User: The target is archaeal phosphoribosylformylglycinamidine synthase I.

Target sequence: MKSKIWDKLAKFAREGRPILGICNGFQVLVELGLLPGLSYGEYPAVALAPNLSARFETRWVYLRHVNKGKCIFTKSLGNSLVRMPVAHIEGRFMARDEKVLERLIENDQLVFTYAKPDGSPAEGEYPYNPNGSTLDIAGICNEEGNIMGLMPHPERAIYSWQLPEKRSENGYADGMKIFRNMIDYIRKSRM

Starting nanobody, numbered sequentially: EVQLVESGGGVVQPGGSLRLSCAASGFISSDYIAYWYRQAAGIERELIAAILPDDTALYVDSVKGRFTISRDNSENTMYLQMNSLRAEDTGLYYCATAKRSIRGGSKKYWGQGTLVTVSS

Computed backbone of the complex, before any changes:
């Protein structure tokens, strides 16, 4: 009986409207097949499995932005290193097979990967990769780039005072960039 | 058209190191992704590392901390530095490259493979 909500969401996606799935929202978009939204291949293509630690993970992580420009939510980020908190028990990104991983890489559908504080790859190392996600993947977008899912919480990293170390001089934190990009996209699409 | 040729494979003792090279003969732009795969006897070929156009490196868990993927675009060459080698690393190692596609369906180019044997 969930079809009425799913039908509206699928229509919203087909119309090119922005959809952001944060944590549980990412899990829902994967279950619906809206992420990774591949044109070919078997469904489901990916999953968010229980953390390798078998524990609820609550921590701030470093994320390397790896999207070349497809994802409308992160166009302004370039090659930046950003910080956001995680809070989940089922955050381990997995792909059905390596062909799915190759397609995500080649289609510019990777968005964030977990990283160490110096920006180097986490390489699966706890706690930098907090859940054991394949290839350190923390967030992806669909083929069109209007749907994004991530396990970290950008809404908990809007203002610099939300950070544990208080690192920003301008009053905003890295999560604000996600929402600002979404607003810019909506404004352009109304023109 | 891109052709890829691997080199640097050989026989090495456990704990040893090897550096694999993959030379490209043809145009490789900054938009290309470089991959390394390996294939052990009786097993399907598996992805072990990738390097994105912005030089972000991605590794599978089995090689983490031991292998380093890199490339030199001025020489049209990509590398896999393999340290702390183990017997289970034995196999045929393939490089591959693909241009990042805007509309899906990118062409993928493969090398012929270079054999790595880790044994006492």
């Amino acid at each position: 009986m969930k079809s009425k909500i799913w039908d509206k969401l699928a229509k919203f996606a087909r119309e090119g409207r922005p959809i952001l799935g944060i944590c549980n929202g990412f899990q829902v978009l994967v279950e619906l097949g809206l992420l990774p939204g591949l044109s070919y291949g078997e469904y489901p293509a990916v999953a968010l499995a229980p953390n390798l630690s078998a524990r609820f993970e609550t921590r701030w992580v470093y994320l390397r932005h790896v999207n070349k420009g497809k994802c409308i939510f992160t166009k302004s980020l370039g090659n930046s290193l950003v910080r956001m908190p995680v809070a989940h028990i089922e955050g381990r990104f997995m792909a059905r097979d390596e062909k799915v991983l190759e397609r995500l890489i080649e289609n510019d559908q990777l968005v964030f990967t977990y990283a160490k504080p110096d920006g180097s790859p986490a390489e699966g190392e706890y706690p930098y990769n907090p859940n054991g996600s394949t290839l350190d993947i923390a967030g992806i977008c669909n083929e069109e780039g209007n749907i994004m899912g991530l396990m970290p919480h950008p809404e908990r990293a809007i203002y610099s005072w939300q950070l544990p170390e208080k690192r920003s001089e301008n009053g905003y934190a890295d999560g604000m960039k996600i929402f600002r990009n979404m607003i810019d996209y909506i404004r352009k699409s109304r023109m | 058209e891109v052709q890829l040729v691997e080199s640097g494979g050989g026989v090495v003792q456990p704990g040893g190191s090897l550096r694999l090279s993959c030379a490209a003969s043809g145009f490789i732009s900054s938009d290309y992704i470089a991959y390394w795969y390996r294939q052990a006897a009786g097993i399907e070929r598996e992805l072990i590392a990738a390097i994105l156009p912005d030089d972000t490196a991605l590794y599978v868990d089995s090689v983490k901390g031991r292998f380093t993927i890199s490339r030199d675009n001025s020489e049209n060459t990509m590398y896999l530095q393999m340290n702390s080698l183990r017997a289970e690393d034995t196999g045929l190692y393939y490089c591959a490259t693909a241009k990042r596609s805007i509309r899906g369906g990118s062409k993928k180019y493969w090398g012929q493979g270079t054999l790595v044997t880790v044994s006492s």

Reply: All structures here are predicted, and each effect on binding is judged from those models rather than measured.

User: The first round is I33V, in the binder's CDR1, where I33 rests against target I105 and E106. What happens?

Reply: The variant ranks higher and becomes the running best. V33 keeps the contact with target I105 but gives up E106, while binder T56 gains packing against target R64. The shorter hydrophobic side chain may let the binder settle more comfortably against the target's helix.

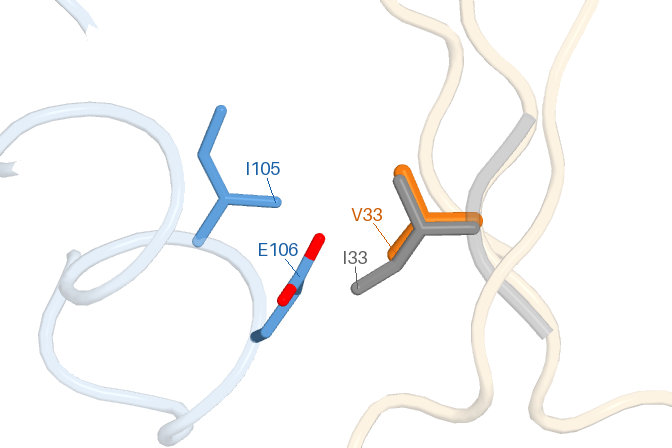
Binder mutation I33V beside target I105 and E106, with the old side chain gray, the new one orange and target residues blue. Only one of the repeated predictions is pictured each time, with dashes for its possible hydrogen bonds; the description keeps to bonds found in a majority of the models.

User: What about R100G in CDR3? Binder R100 lies against target K68, E106 and D108, hydrogen-bonds to the backbone of target V66, and uses its own backbone to bond to K68.

Reply: The calculation disfavors it, so R100 stays. G100 only grazes target E106. Binder Y35 trades target I105 for E102, binder D31 loses its salt bridge to target K68, and binder L52 leaves target V66. Without a side chain here, the loop probably loses packing and becomes more flexible.

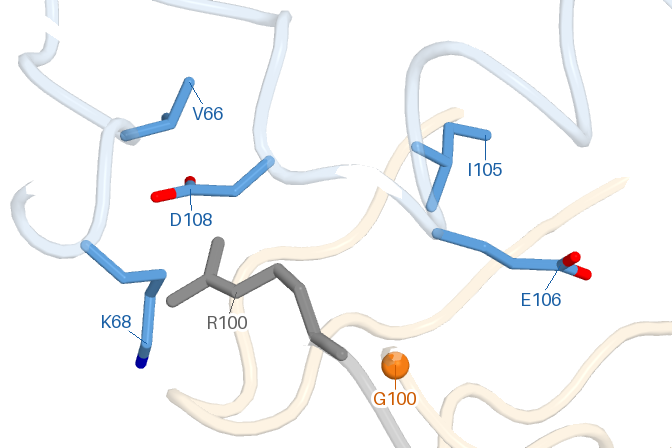
Binder mutation R100G with target V66, K68, I105, E106 and D108.

User: In CDR2, the backbone of binder D54 hydrogen-bonds to target R64. How does D54N fare?

Reply: It is expected to be a stronger binder, making I33V/D54N the running best. N54 hydrogen-bonds to the backbone of target H65. Elsewhere, binder S106 gains a hydrogen bond to target E106, and binder I102 loses touch with target G69 and K70. Unlike aspartate, asparagine has a side chain that can donate a hydrogen bond, which may suit this stretch of target backbone.

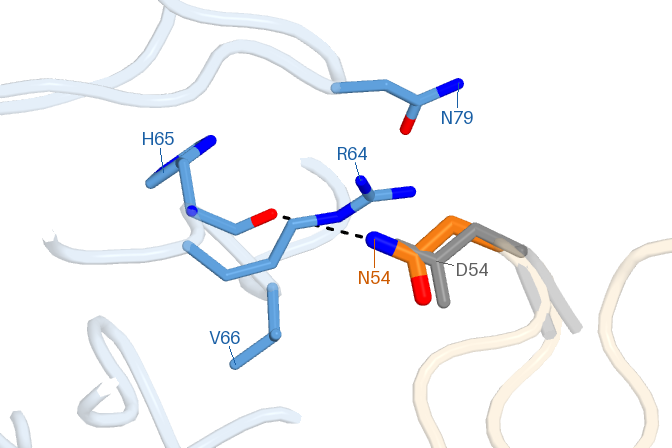
Binder mutation D54N with target R64, H65, V66 and N79.

User: Next is P53Q/S101R. Binder P53 in CDR2 touches target K68, and binder S101 in CDR3 shares a backbone-to-backbone hydrogen bond with target E106.

Reply: The pair ranks about level with the running best and is not carried forward. Q53 still touches target K68, while R101 loses the backbone bond and only brushes target E106 and N107. The contacts do not explain why that loss has so little effect.

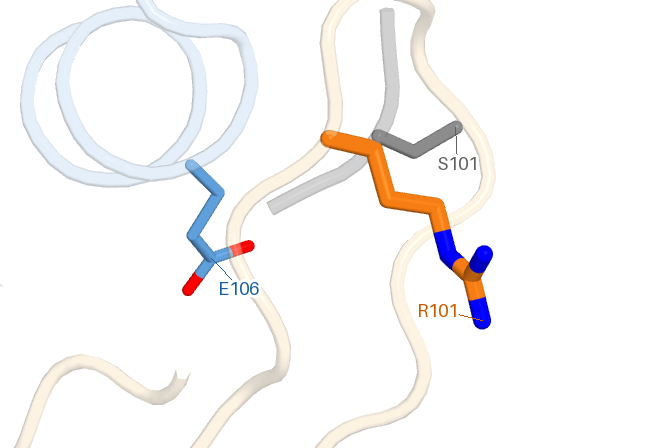
Binder mutation S101R with target E106.

User: Binder A57, in CDR2, makes only faint contact with target P121. What does A57T do?

Reply: It ranks lower, and alanine is retained. T57 is just as marginal against target P121, and the hydrogen bond from binder S106 to target E106 disappears. The branched side chain might shift the binder a little, but the local contacts offer no clear cause.

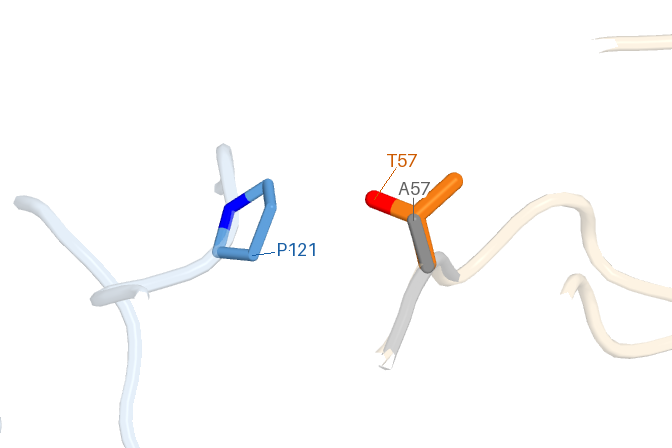
Binder mutation A57T with target P121.

User: And N54W, replacing the CDR2 asparagine that bonds to the backbone of target H65?

Reply: This is expected to be a much weaker binder, so N54 stays. The nanobody adopts a different pose, with W54 against target P44, A45, V46, A47, M94, A95 and R96. The bulky ring probably cannot take over the small amide's role at the original site.

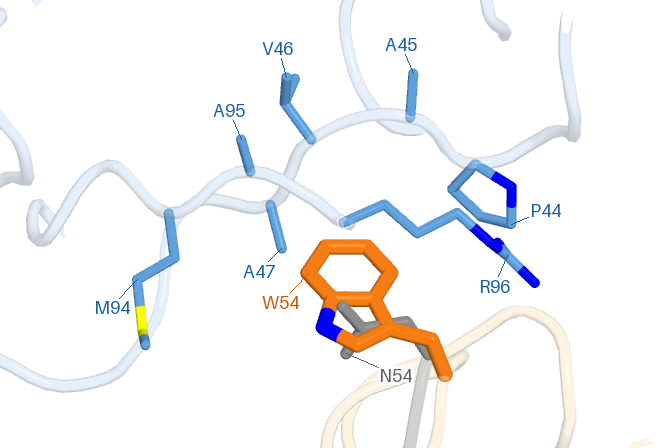
Binder mutation N54W, with the earlier binder overlaid on the variant, beside target P44, A45, V46, A47, M94, A95 and R96.

User: Binder Y35 in CDR1 lies against target I105 and E106 and hydrogen-bonds to E106. How does Y35N compare?

Reply: It is strongly disfavored by the calculation and is dropped. No reliable binding pose emerges, so there are no new contacts to describe. Asparagine can form hydrogen bonds, but it probably lacks the reach and broad packing surface of tyrosine.

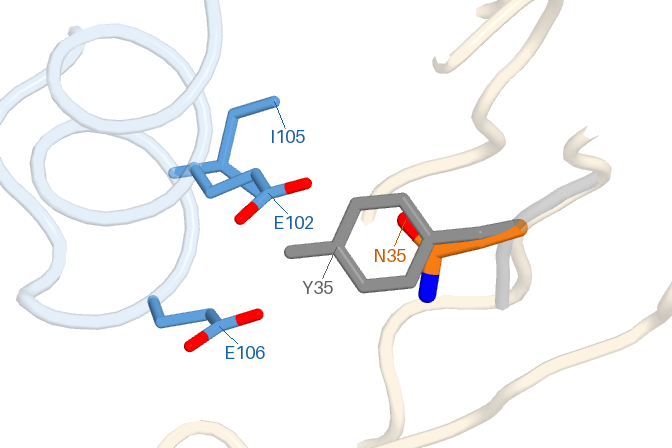
Binder mutation Y35N, placed on the earlier design's pose, with target E102, I105 and E106.

User: What if that same tyrosine, with its contacts to target I105 and E106, undergoes Y35V?

Reply: The design ranks far below the running best, and the prediction cannot place it with confidence. Valine is hydrophobic but short, and it has no hydroxyl. Taken together, these two rounds suggest that binder Y35, which stays, is useful for combining packing with a well-placed hydrogen bond.

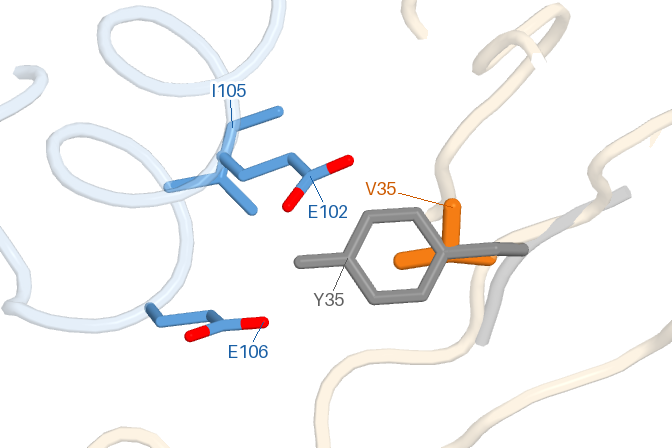
Binder mutation Y35V with target E102, I105 and E106.

User: In the running best, binder R100 touches target K68, E106 and D108 and forms a salt bridge with D108. What about R100K?

Reply: The ranking is essentially unchanged, and the running best keeps arginine. K100 preserves the salt bridge and the packing against target E106 and D108, though not K68, and binder S106 adds packing against target E106. One long, positive side chain seems able to stand in for the other.

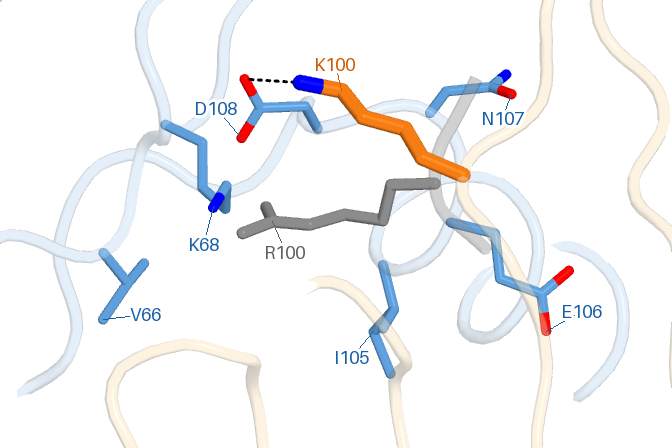
Binder mutation R100K with target V66, K68, I105, E106, N107 and D108.

User: The next round is V33M/L58Y. Binder V33 touches target I105, and binder L58 in CDR2 touches target I105 and L135.

Reply: A much weaker binder is expected, and neither mutation is kept. The model finds no dependable pose. Both replacements add bulk near target I105, so crowding is plausible, although the effect cannot be assigned to either one.

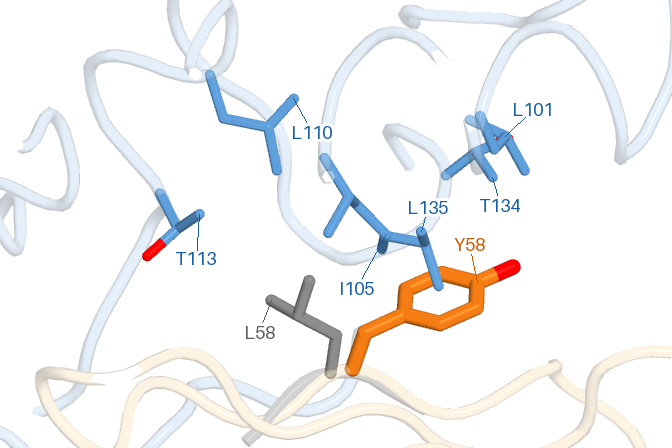
Binder mutation L58Y, placed on the earlier design's pose, with target L101, I105, L110, T113, T134 and L135.

User: How about A34V/R100V? Binder A34 in CDR1 has no consistent target contact, while binder R100 has its salt bridge to target D108 and its packing on K68, E106 and D108.

Reply: The calculation favors the pair, so the running best is now I33V/A34V/D54N/R100V. V34 also makes no consistent contact. V100 sits against target K68 and D108, and its backbone hydrogen-bonds to K68. Binder L52 takes over from binder L58 at target I105, binder I102 regains target K70, and binder S106 loses its bond to target E106. The salt bridge appears dispensable, but the gain could come from compact packing at position 100, an internal adjustment at 34, or both.

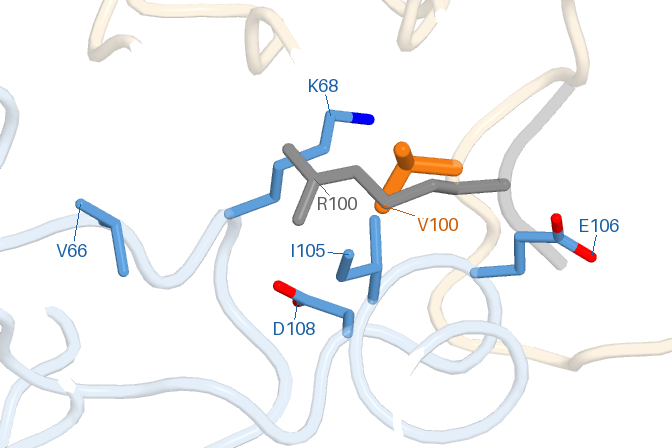
Binder mutation R100V with target V66, K68, I105, E106 and D108.

User: Now L52Y/A98K. Binder L52 in CDR2 contacts target V66 and I105, and binder A98 in CDR3 contacts target E106.

Reply: This pair ranks far lower and is set aside, with no trustworthy pose to inspect. Tyrosine may be too large for the hydrophobic patch, or lysine may not fit in alanine's space despite the nearby negative charge. This round cannot separate the two.

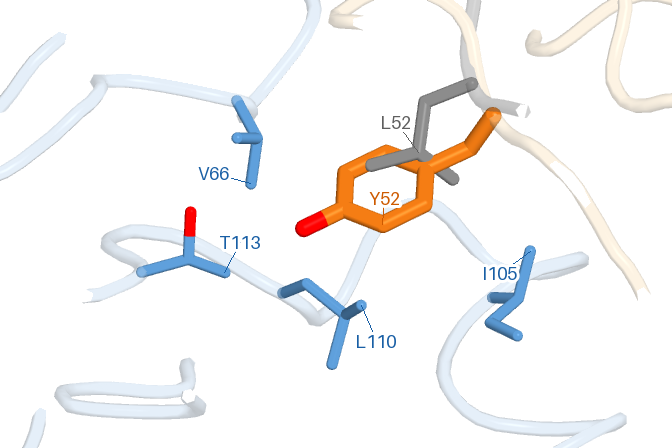
Binder mutation L52Y with target V66, I105, L110 and T113.

User: Binder I102 in CDR3 lies against target G69, K70 and D108, and its backbone hydrogen-bonds to K70. What comes of I102H?

Reply: It is neither favored nor disfavored to any clear degree, so I102 remains. H102 makes the same contacts, including the backbone bond. That bond needs no particular side chain, and this loop surface of the target seems to accept either shape.

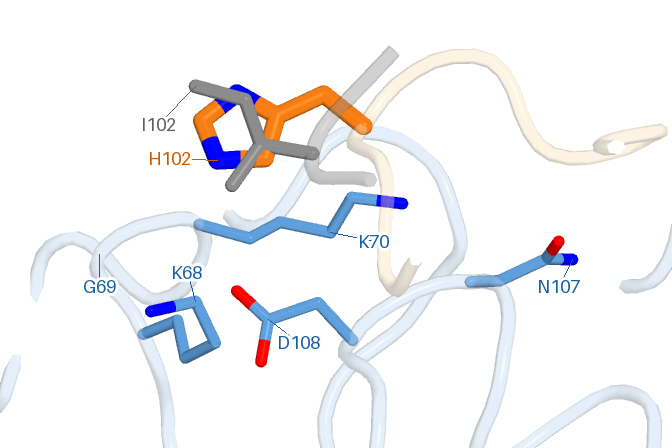
Binder mutation I102H with target K68, G69, K70, N107 and D108.

User: Binder K108, also in CDR3, forms salt bridges with target E102 and E106. What does K108Y do?

Reply: The calculation disfavors it heavily, and lysine stays. The variant has no convincing docked position. The likely reason is that neutral tyrosine cannot replace a positive charge shared between two glutamates one helical turn apart.

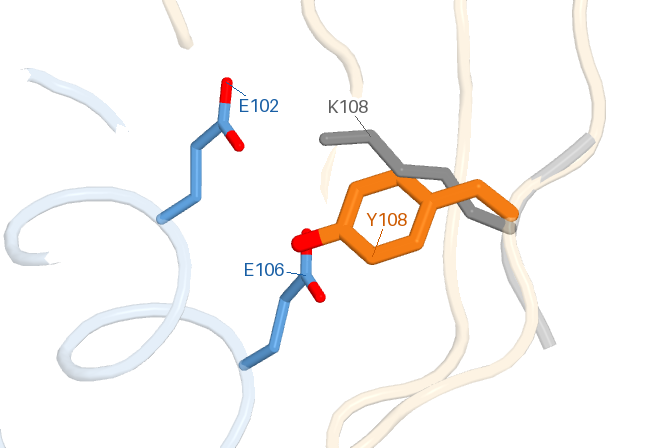
Binder mutation K108Y, placed on the earlier design's pose, with target E102 and E106.

User: And S101N, at the CDR3 serine whose backbone pairs with that of target E106?

Reply: Binding is expected to be about as strong as before, and the running best is unchanged. N101 keeps the same hydrogen bond. Because the contact runs between backbones, swapping one small polar side chain for another probably matters little.

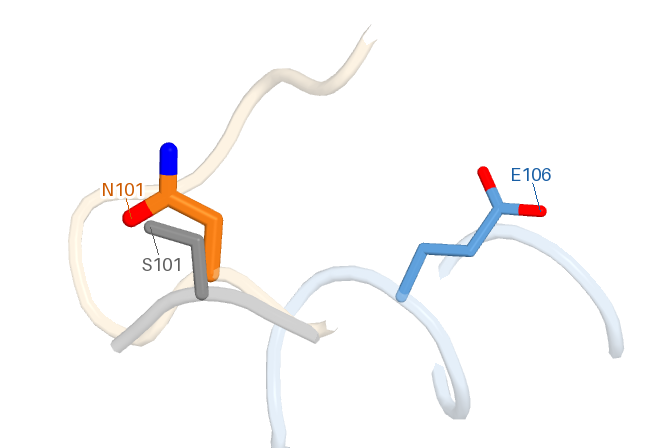
Binder mutation S101N with target E106.

User: Consider Y35R/S101Y. Binder Y35 now touches target E102, I105 and E106 and hydrogen-bonds to E106, while binder S101 has its backbone bond to that same glutamate.

Reply: The variant ranks much lower and is not kept. R35 contacts target E106 and forms a salt bridge with it, but loses E102 and I105. Y101 loses the backbone bond and only skims target E106, N107 and D108, and binder L52 leaves target I105. A new charge pair apparently cannot offset these losses, though either mutation could contribute to the drop.

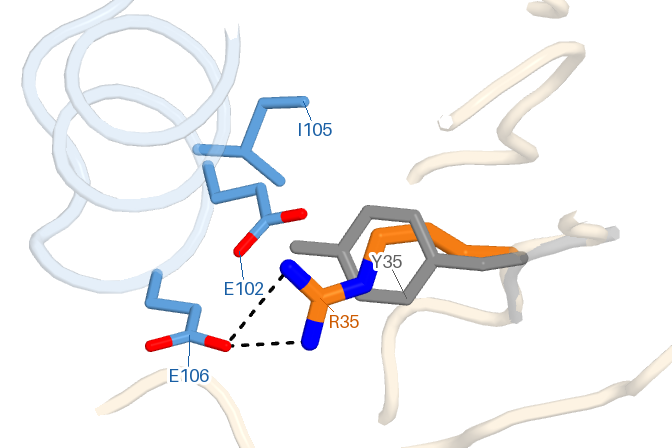
Binder mutation Y35R with target E102, I105 and E106.

User: What about V33K, at the CDR1 valine resting on target I105?

Reply: It is expected to be a far weaker binder, so valine stays. The pose is too uncertain to assign contacts. Although target glutamates are nearby, this position faces a hydrophobic side chain, where a long, charged lysine is probably costly to bury.

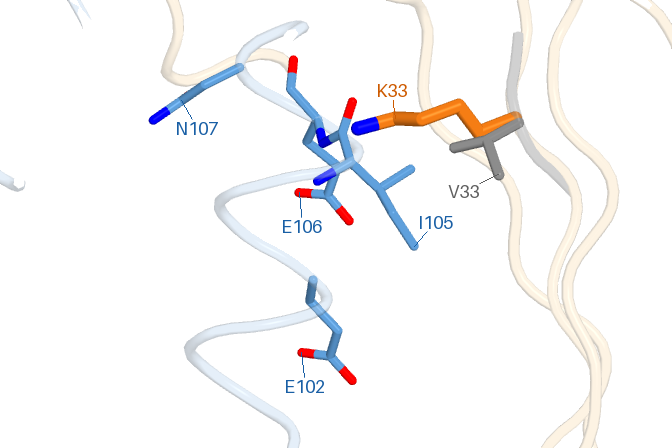
Binder mutation V33K, placed on the earlier design's pose, with target E102, I105, E106 and N107.

User: Which design ranks highest overall, and what does this target want from a binder?

Reply: I33V/A34V/D54N/R100V leads the series, ranking far above the start with a confidently predicted interface.

Its sequence: EVQLVESGGGVVQPGGSLRLSCAASGFISSDYVVYWYRQAAGIERELIAAILPNDTALYVDSVKGRFTISRDNSENTMYLQMNSLRAEDTGLYYCATAKVSIRGGSKKYWGQGTLVTVSS

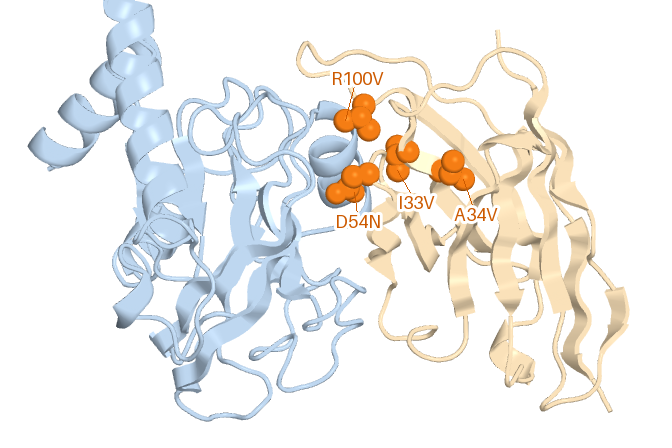
The whole final complex, with the target pale blue, the binder pale orange and the side chains of I33V/A34V/D54N/R100V as orange spheres.

The predictions favor a binder that matches both the acidic and the hydrophobic parts of the target helix bearing E102, I105 and E106. On the binder, that means a positive K108 between the glutamates, tyrosines at 35 and 37 to pack and hydrogen-bond, and modestly sized hydrophobic residues at 33 and 52 against target I105.

Around this core, they favor an amide at binder 54 to meet the backbone of target H65, and a side chain at binder 100 that packs against target D108 but need not be charged. Binder D31 pairs with target K68, while binder 101 and 102 make backbone hydrogen bonds and tolerate some variation.

The calculation disfavors the tested replacements of binder Y35 and K108, as well as lysine at 33, tryptophan at 54, threonine at 57 and glycine at 100. Added bulk at binder 33 and 58, or at 52 and 98, also looks best avoided, though that evidence comes only from paired mutations.